The target is a bacterial DUF4242 domain-containing protein.

Target sequence: MNKYIATHTFKSEALRTQYYEVAGSMAPADIKAMVTGDKAVCLKNWTNGEKSMKAYCQWEADSPEAIIEQLGDMNNFFHTESEEMNDEIDFTSM

Starting antibody Fv, with heavy (HC) and light (LC) chains each numbered sequentially: VH: QVQLVQSGAEVKKPGASVKVSCKASGYNFEIYGMHWVRQAPGQGLEWMGYIVPLIDLIKYNEKFRGKATMTSDTSASTAYMELSSLRSDDTAVYYCARYAYKGGGLAYWGQGTTVTVSS VL: DIVMTQSPSTLSASVGDRVTITCKASQDVYKVLAWYQQKPGKAPKLLISDATRLQSGVPSRFSGSGSGTEFTLTISSLQPDDFATYFCQQLWSSPMTFGQGTKLEIK

Computed backbone of the complex, before any changes:
């Protein structure tokens, strides 16, 4: 698997609102299961609610297409663009 | 205001089925998860499952898989739970409950539907 | 399944007492835990969400604390209206299990 940063851009403000309400009505472990598969695994997610039309995810995946496939019905809320990002510096652990 | 109004009490014989309804108002029905919780006489609360209509998500407590069937009718803003092959130990109050905005608990509850199964 | 264990099962107390009810999870549920109050013949009422967040309209004498596997509901000065049964619930993972309940009785 390769490392990716995915950018999710909500299709509209209405769909952004629906996404947060739907996700907030699910058990977090059910959300984890939704983003955890054999070909793609979400490691971290960054959101800013109604302050942003974007959300970001850190993935390990076989391909950008595997990320889209893993997201399933979540793709109804946003477009996803992924960029492979293999190198990391953690300044807090240096 | 969010309201959940359930169908009335039911008395059934063993082997029958029952369908409890939960009519929602005051919010967009298909967005929020609707939960079902039962309480047998003198007992604690037992989580049965939840449904999120917008994304066709249904999660059952495996204890009730095959016993309970949860469905919804978005056009009527109504959730349903059908219990099949009723037994005396299915006697309980059955609640619908909606998840809180921004999570972390069941903030809105129906009044409960008493289902009594007796010979 | 995540087992939620409440203690004590029954608690006798007087008006004005400080009472504490505990809830232990068999696995990490982070902070995704709710507390409910239930009176006879009534639906449960949500008191606290996400372990510590007091719900609107709930008196400030109620507070919640904890994370991970151990959680506490505290009533700082017991009032007559507080005699009821209390339940915790984890909402981290399906099935979203409840504790067995704690009956708070007047002494």
């Amino acid at each position: 698997m390769n490392k990716y940063i995915a950018t999710h851009t909500f299709k509209s403000e209405a769909l952004r609102t629906q996404y947060y309400e739907v996700a907030g009505s699910m058990a977090p472990a059910d959300i984890k299961a939704m983003v955890t598969g054999d070909k793609a695994v979400c490691l971290k997610n960054w959101t800013n609610g109604e302050k942003s039309m974007k959300a970001y995810c850190q993935w390990e995946a076989d391909s950008p297409e595997a990320i889209i496939e893993q997201l399933g019905d979540m793709n109804n809320f946003f477009h996803t663009e992924s960029e492979e990002m293999n190198d990391e510096i953690d300044f807090t652990s240096m | 205001q969010v309201q959940l109004v359930q169908s009335g009490a039911e008395v059934k014989k063993p082997g029958a089925s029952v369908k409890v309804s939960c009519k929602a108002s005051g919010y967009n029905f298909e967005i929020y998860g609707m939960h079902w919780v039962r309480q047998a006489p003198g007992q604690g609360l037992e989580w049965m499952g939840y449904i999120v209509p917008l994304i066709d998500l249904i999660k059952y407590n495996e204890k009730f898989r095959g016993k309970a069937t949860m469905t919804s009718d978005t056009s009527a803003s109504t959730a349903y739970m059908e219990l099949s092959s009723l037994r005396s130990d299915d006697t309980a109050v059955y609640y619908c409950a909606r998840y809180a905005y921004k999570g972390g608990g069941l903030a809105y509850w129906g009044q409960g539907t008493t289902v009594t199964v007796s010979s | 399944d995540i087992v939620m264990t409440q203690s004590p099962s029954t608690l006798s107390a007087s008006v004005g007492d400080r009472v504490t009810i505990t809830c232990k999870a068999s696995q990490d549920v982070y902070k995704v835990l709710a507390w409910y109050q239930q009176k006879p013949g009534k639906a449960p009422k949500l008191l606290i969400s996400d372990a510590t967040r007091l719900q609107s309209g709930v008196p400030s004498r109620f507070s919640g604390s904890g994370s991970g596997t151990e959680f506490t509901l505290t009533i700082s000065s017991l009032q007559p209206d507080d005699f009821a049964t209390y339940f915790c619930q984890q909402l981290w993972s399906s099935p979203m299990t409840f504790g067995q309940g704690t009956k708070l009785e007047i002494k």

All structures and changes in binding described here are predictions, not measurements.

## Round 1: HC Y99P

HC Y99P, in CDR-H3, is predicted to improve binding and is carried forward. The tyrosine rests against target Gly24 and Ser25, whereas proline contacts only Ser25. Elsewhere, HC Lys59 gains a salt bridge to target Asp30. The aromatic ring may be too bulky this close to the target helix.

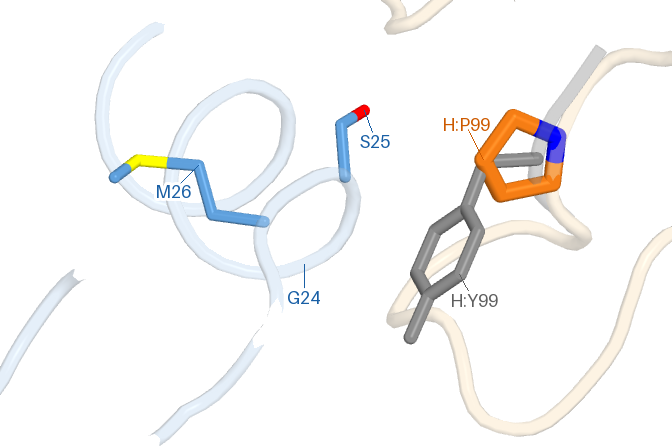
HC Y99P, with the old side chain in gray, the new one in orange, and target Gly24, Ser25 and Met26 in blue. In every panel, a dashed line is a polar contact in that particular model; the text follows the consensus of the predictions, so the two can differ.

## Round 2: LC V32I and M96W

Combining LC V32I in CDR-L1 with LC M96W in CDR-L3 ranks worse, and neither is kept. In the running best, LC Val32 grazes target Pro28 and LC Met96 lies against target Ala27. The variant cannot be placed reliably. Crowding by larger side chains is plausible, but cannot be assigned to either mutation.

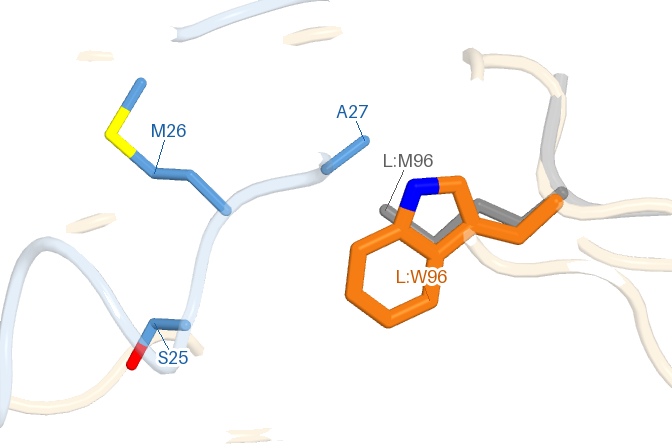
LC M96W beside target Ser25, Met26 and Ala27.

## Round 3: HC Y32L and LC W92G

HC Y32L in CDR-H1 together with LC W92G in CDR-L3 is predicted to be strongly deleterious, and the pair is dropped. Beforehand, HC Tyr32 contacts and hydrogen-bonds to target Glu21, while LC Trp92 covers target Pro28 and shares a backbone hydrogen bond with Ala29. The variant's pose is uncertain, and this round alone cannot separate the two losses.

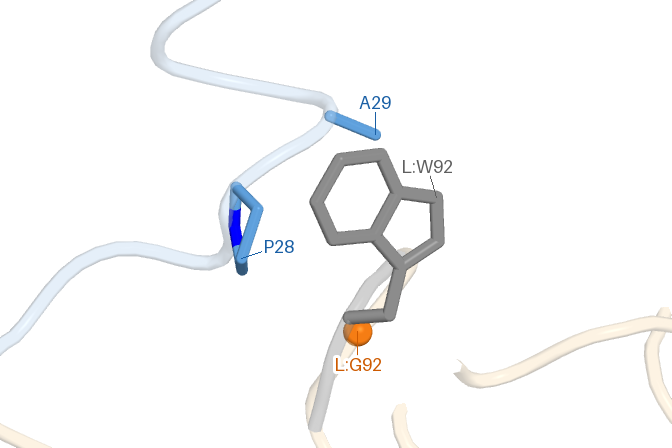
LC W92G with target Pro28 and Ala29.

## Round 4: HC Y32L

Alone, HC Y32L is predicted to be neutral, so the running best stands. Leucine still contacts target Glu21 but cannot hydrogen-bond to it. HC Ile55 gains contact with target Phe77, and the HC Lys59 salt bridge disappears. The tyrosine's hydrogen bond thus seems dispensable, which implicates LC W92G, alone or in combination, in round 3.

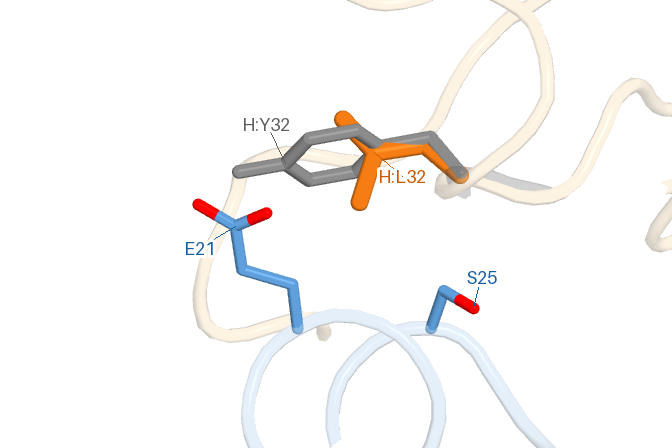
HC Y32L near target Glu21 and Ser25.

## Round 5: HC P99N

With HC P99N, the design is predicted to bind far better and becomes the running best. Asparagine keeps proline's contact with target Ser25 and adds a hydrogen bond to it. A backbone hydrogen bond to the same serine passes from HC Gly33 to HC Ile31, and HC Lys59 loses its salt bridge. A compact amide probably suits this site because it offers the serine a polar partner without much bulk.

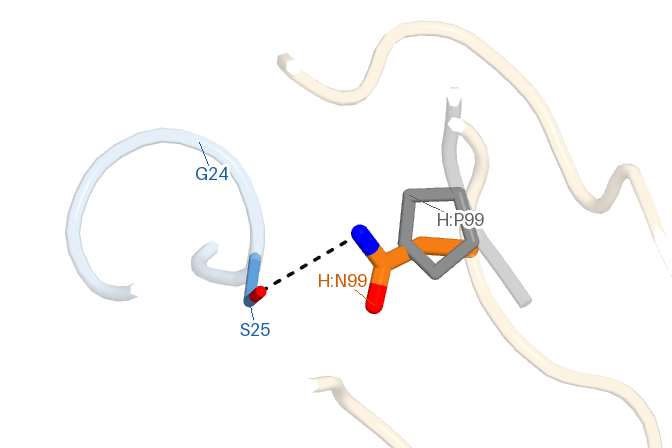
HC P99N alongside target Gly24 and Ser25.

## Round 6: HC I55K

The CDR-H2 mutation HC I55K is predicted to impair binding severely and is discarded. Isoleucine sits against target Val22 and Met26, while the lysine variant has no dependable pose. Placing a charge against these nonpolar side chains would likely cost hydration with little in return.

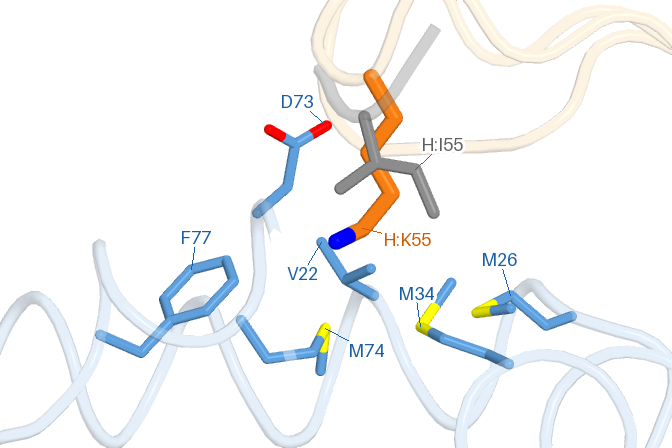
HC I55K, overlaid on the earlier design's pose, with target Val22, Met26, Met34, Asp73, Met74 and Phe77.

## Round 7: LC S94K

LC S94K, in CDR-L3, ranks far worse and is not retained. Serine makes only marginal contact with target Asp30, whereas lysine forms a salt bridge to it. That apparently favorable contact does not explain the result, although the cost of confining and desolvating a long charged side chain might.

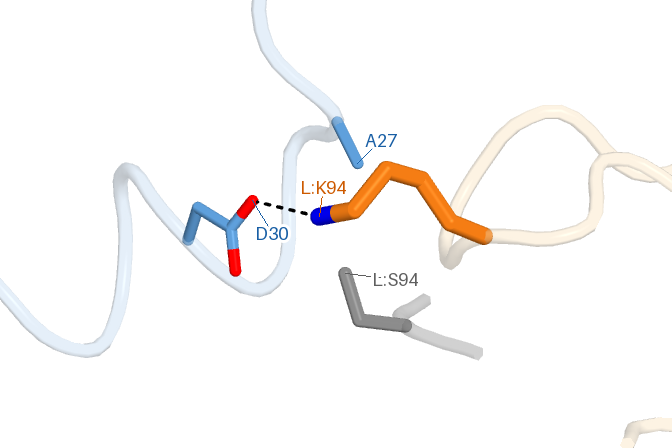
LC S94K with target Ala27 and Asp30.

## Round 8: HC D56H and LC S93A

The pairing of HC D56H in CDR-H2 with LC S93A in CDR-L3 is predicted to be beneficial, and both enter the running best. HC Asp56 holds a negative charge near target Asp73, and histidine replaces this with a hydrogen bond. LC residue 93 only skims target Ala27 and Ala29, as either serine or alanine. Relief of charge repulsion is a plausible explanation, but neither mutation is tested alone.

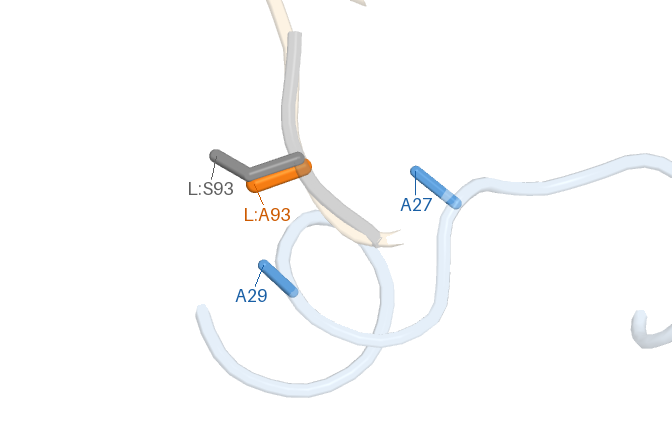
LC S93A near target Ala27 and Ala29.

## Round 9: HC K102W

In CDR-H3, HC K102W is predicted to impair binding, leaving the running best unchanged. Lysine scarcely reaches target Gly24, while tryptophan lies against target Tyr20. The contacts give no clear reason for the decline, but they show that an added aromatic contact need not help.

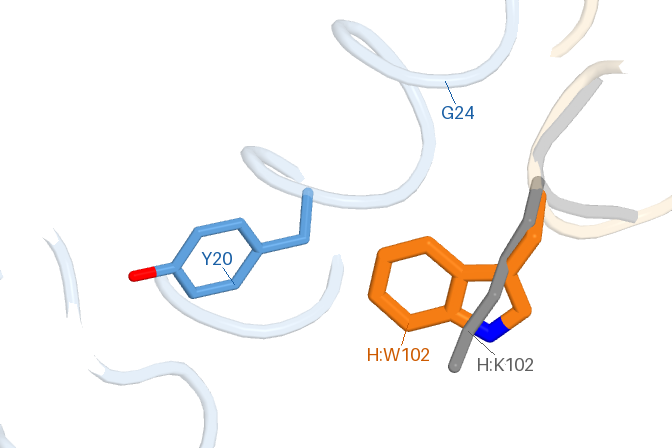
HC K102W beside target Tyr20 and Gly24.

## Round 10: HC Y50K

A variant carrying HC Y50K in CDR-H2 is predicted to bind far worse and is set aside. Tyrosine engages three target residues, lying against Met26 and hydrogen-bonding to Asp30 and the Ala27 backbone. Lysine offers only a salt bridge to Asp30, and HC Asn99 also loses its hydrogen bond to target Ser25. Charge pairing apparently cannot replace the combined work of the ring and its hydroxyl.

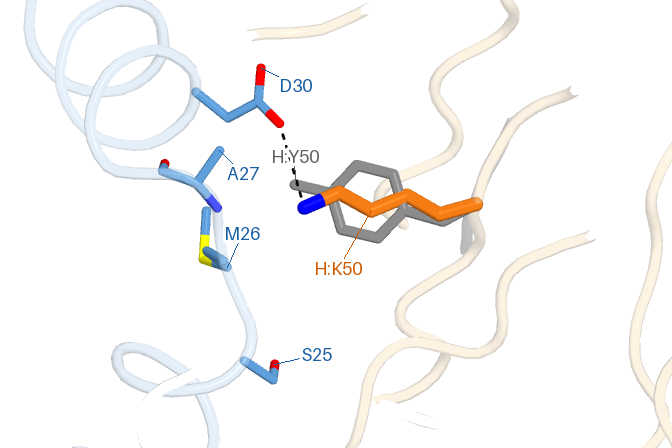
HC Y50K with target Ser25, Met26, Ala27 and Asp30.

## Round 11: HC I31T

HC I31T, in CDR-H1, ranks about level with the running best and is not adopted. Threonine preserves isoleucine's contacts with target Glu21 and Val22 and its backbone hydrogen bond to Ser25, adding contact with Gln18 and a hydrogen bond to Glu21. HC Tyr32 also replaces HC Tyr101 against that glutamate. The new hydrogen bond may merely substitute for one with water.

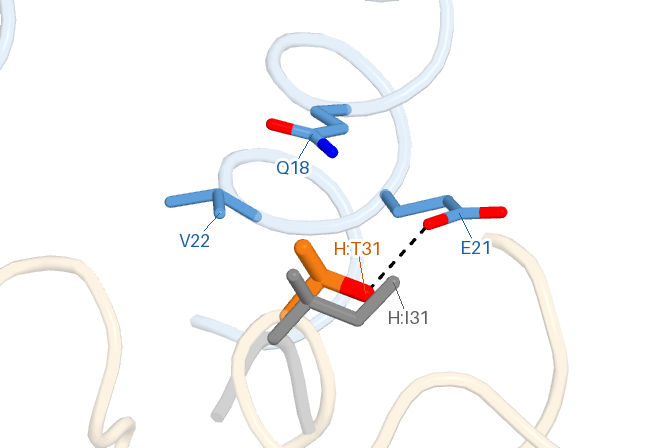
HC I31T alongside target Gln18, Glu21 and Val22.

## Round 12: HC N99F

HC N99F is predicted to be highly deleterious, so asparagine stays. Phenylalanine contacts target Ser25 and Met26, but the serine loses its hydrogen bonds with both HC residue 99 and the HC Ile31 backbone. A new contact between HC Tyr32 and target Glu21 does not compensate. Together with rounds 1 and 5, this suggests that the position favors small size and hydrogen bonding over aromatic surface.

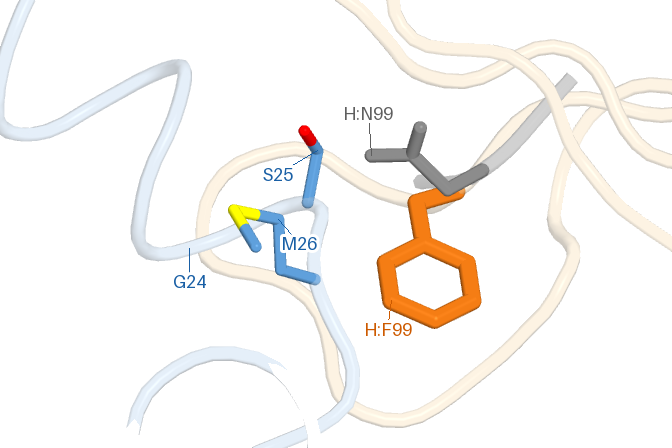
HC N99F near target Gly24, Ser25 and Met26.

## Round 13: LC S94R

Introducing LC S94R is predicted to impair binding greatly, and the mutation is dropped. In the current running best, serine hydrogen-bonds to target Asp30. Arginine presses against that aspartate and forms a salt bridge, while HC Lys59 loses contact with it. HC Tyr101 also leaves target Glu21, although LC Val32 gains contact with target Pro28. As with lysine, a long cation seems to fit poorly here despite the complementary charge.

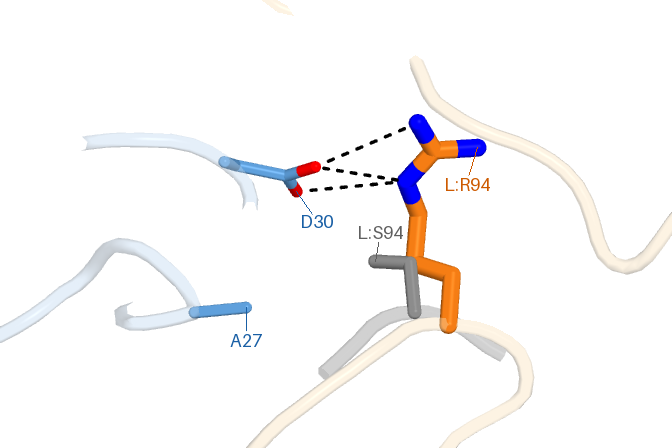
LC S94R beside target Ala27 and Asp30.

## Round 14: HC V52I

HC V52I, in CDR-H2, is predicted to leave binding essentially unchanged, and valine is retained. Valine contacts target Ser25, and isoleucine extends this to Met26, while HC Ile55 gains contact with target Met74. There appears to be room for one more carbon, but little benefit from it.

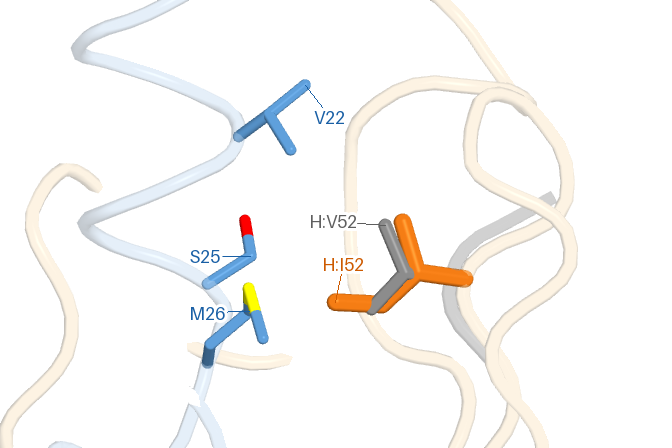
HC V52I with target Val22, Ser25 and Met26.

## Round 15: LC W92Y

The LC W92Y variant ranks about the same and does not replace the running best. Tyrosine maintains tryptophan's contact with target Pro28 and the backbone hydrogen bond with Ala29, and it also rests against Ala29. LC Val32 gains contact with the same proline. Aromatic rings often stack well on proline, so either ring may supply a surface that the glycine of round 3 lacks.

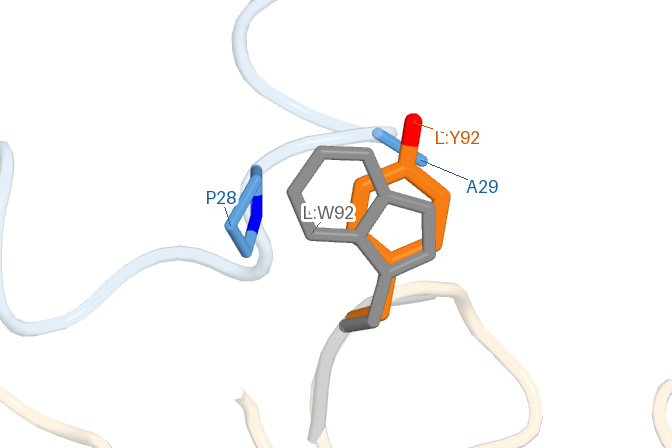
LC W92Y alongside target Pro28 and Ala29.

## Round 16: HC G33S

In CDR-H1, HC G33S is predicted to be deleterious and is not kept. Glycine only brushes target Ser25, whereas serine lies against it and hydrogen-bonds to its backbone. However, HC Tyr101 loses contact with target Glu21, and HC Gly103 loses its backbone hydrogen bond with target Gly24. Even a small side chain here may disturb how CDR-H3 meets the helix.

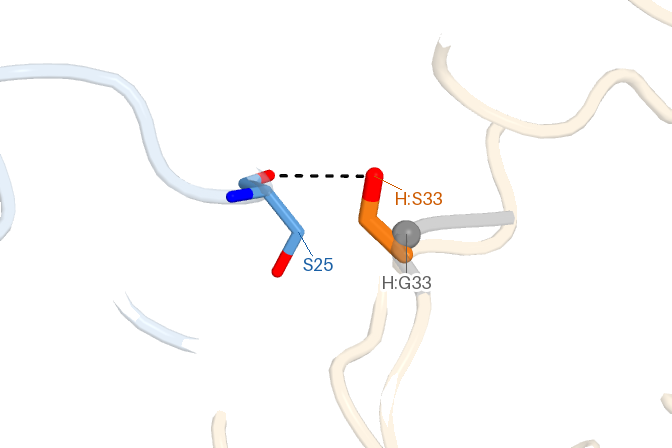
HC G33S next to target Ser25.

## Round 17: HC V52W

HC V52W ranks far worse, and the running best is unchanged. Where valine contacts target Ser25, tryptophan spans Val22, Ser25 and Met26. Meanwhile, HC Tyr50 loses its contact with target Met26 and its hydrogen bond to the Ala27 backbone, and HC Ile31 loses its backbone bond to target Ser25. Unlike isoleucine, the large indole probably displaces neighboring interactions.

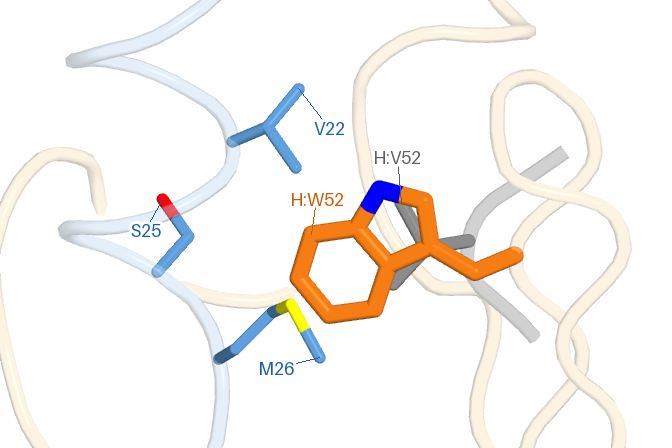
HC V52W near target Val22, Ser25 and Met26.

## Round 18: HC Y32F and G33E

Together, HC Y32F and HC G33E are predicted to impair binding sharply, and neither is carried forward. HC Tyr32 lightly touches target Glu21 and Ser25, whereas phenylalanine settles against Ser25. Glutamate trades glycine's slight contact with that serine for a hydrogen bond to the target Ala27 backbone, bringing its charge near target Asp30.

The pose shifts, with HC Ile31 now against target Ser25 and HC Tyr101 against Gly24 and Ser25. HC Tyr50 loses its hold on target Met26 and Ala27, and HC Ile55 leaves target Asp73. Crowding and repulsion at HC position 33 would be consistent with round 16, but neither mutation is isolated.

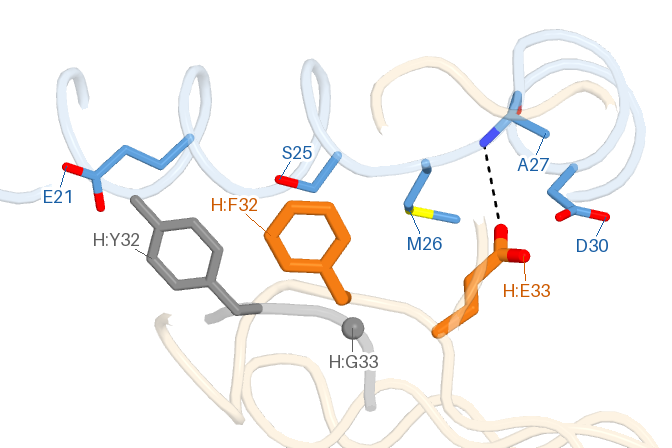
HC Y32F and G33E with target Glu21, Ser25, Met26, Ala27 and Asp30.

## Final design and target preferences

The best design overall is that of round 8. It differs from the start by HC D56H, HC Y99N and LC S93A, is predicted to bind far better, and has a confidently modelled interface.

Final sequence: VH: QVQLVQSGAEVKKPGASVKVSCKASGYNFEIYGMHWVRQAPGQGLEWMGYIVPLIHLIKYNEKFRGKATMTSDTSASTAYMELSSLRSDDTAVYYCARNAYKGGGLAYWGQGTTVTVSS VL: DIVMTQSPSTLSASVGDRVTITCKASQDVYKVLAWYQQKPGKAPKLLISDATRLQSGVPSRFSGSGSGTEFTLTISSLQPDDFATYFCQQLWASPMTFGQGTKLEIK

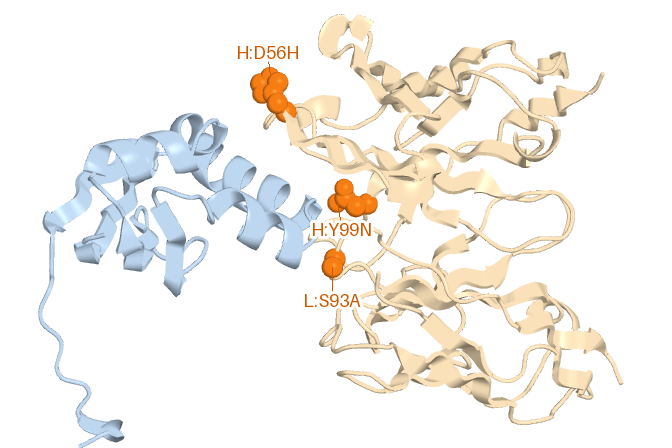
The whole final complex, with the target in pale blue, the binder in pale orange and side chains that differ from the start as orange spheres.

The predictions favor a binder that fits closely along target residues Glu21 to Asp30. Around target Ser25, they prefer a compact hydrogen-bonding asparagine at HC 99, glycine at HC 33 and a modest aliphatic side chain, valine or isoleucine, at HC 52. Backbone hydrogen bonds from HC Ile31 to target Ser25 and from HC Gly103 to target Gly24 complete this region.

Further along, they favor tyrosine at HC 50 to span target Met26, Ala27 and Asp30, an aromatic ring at LC 92 over target Pro28, and a small polar serine at LC 94 beside target Asp30. LC Met96 remains against target Ala27. Nonpolar HC Leu54, Ile55 and Leu57 cover the patch formed by target Val22, Met26 and Phe77. Histidine appears preferable to aspartate at HC 56, near target Asp73, although this evidence comes only in combination with LC S93A.

HC positions 31 and 32 tolerate threonine and leucine, respectively. The predictions disfavor lysine at HC 50 or 55, long cations at LC 94, and bulky aromatics at HC 52, 99 or 102. Across the series, a new salt bridge or a broader contact is not expected to help when it comes at the expense of the existing hydrogen bonds around target Ser25, Ala27 and Asp30.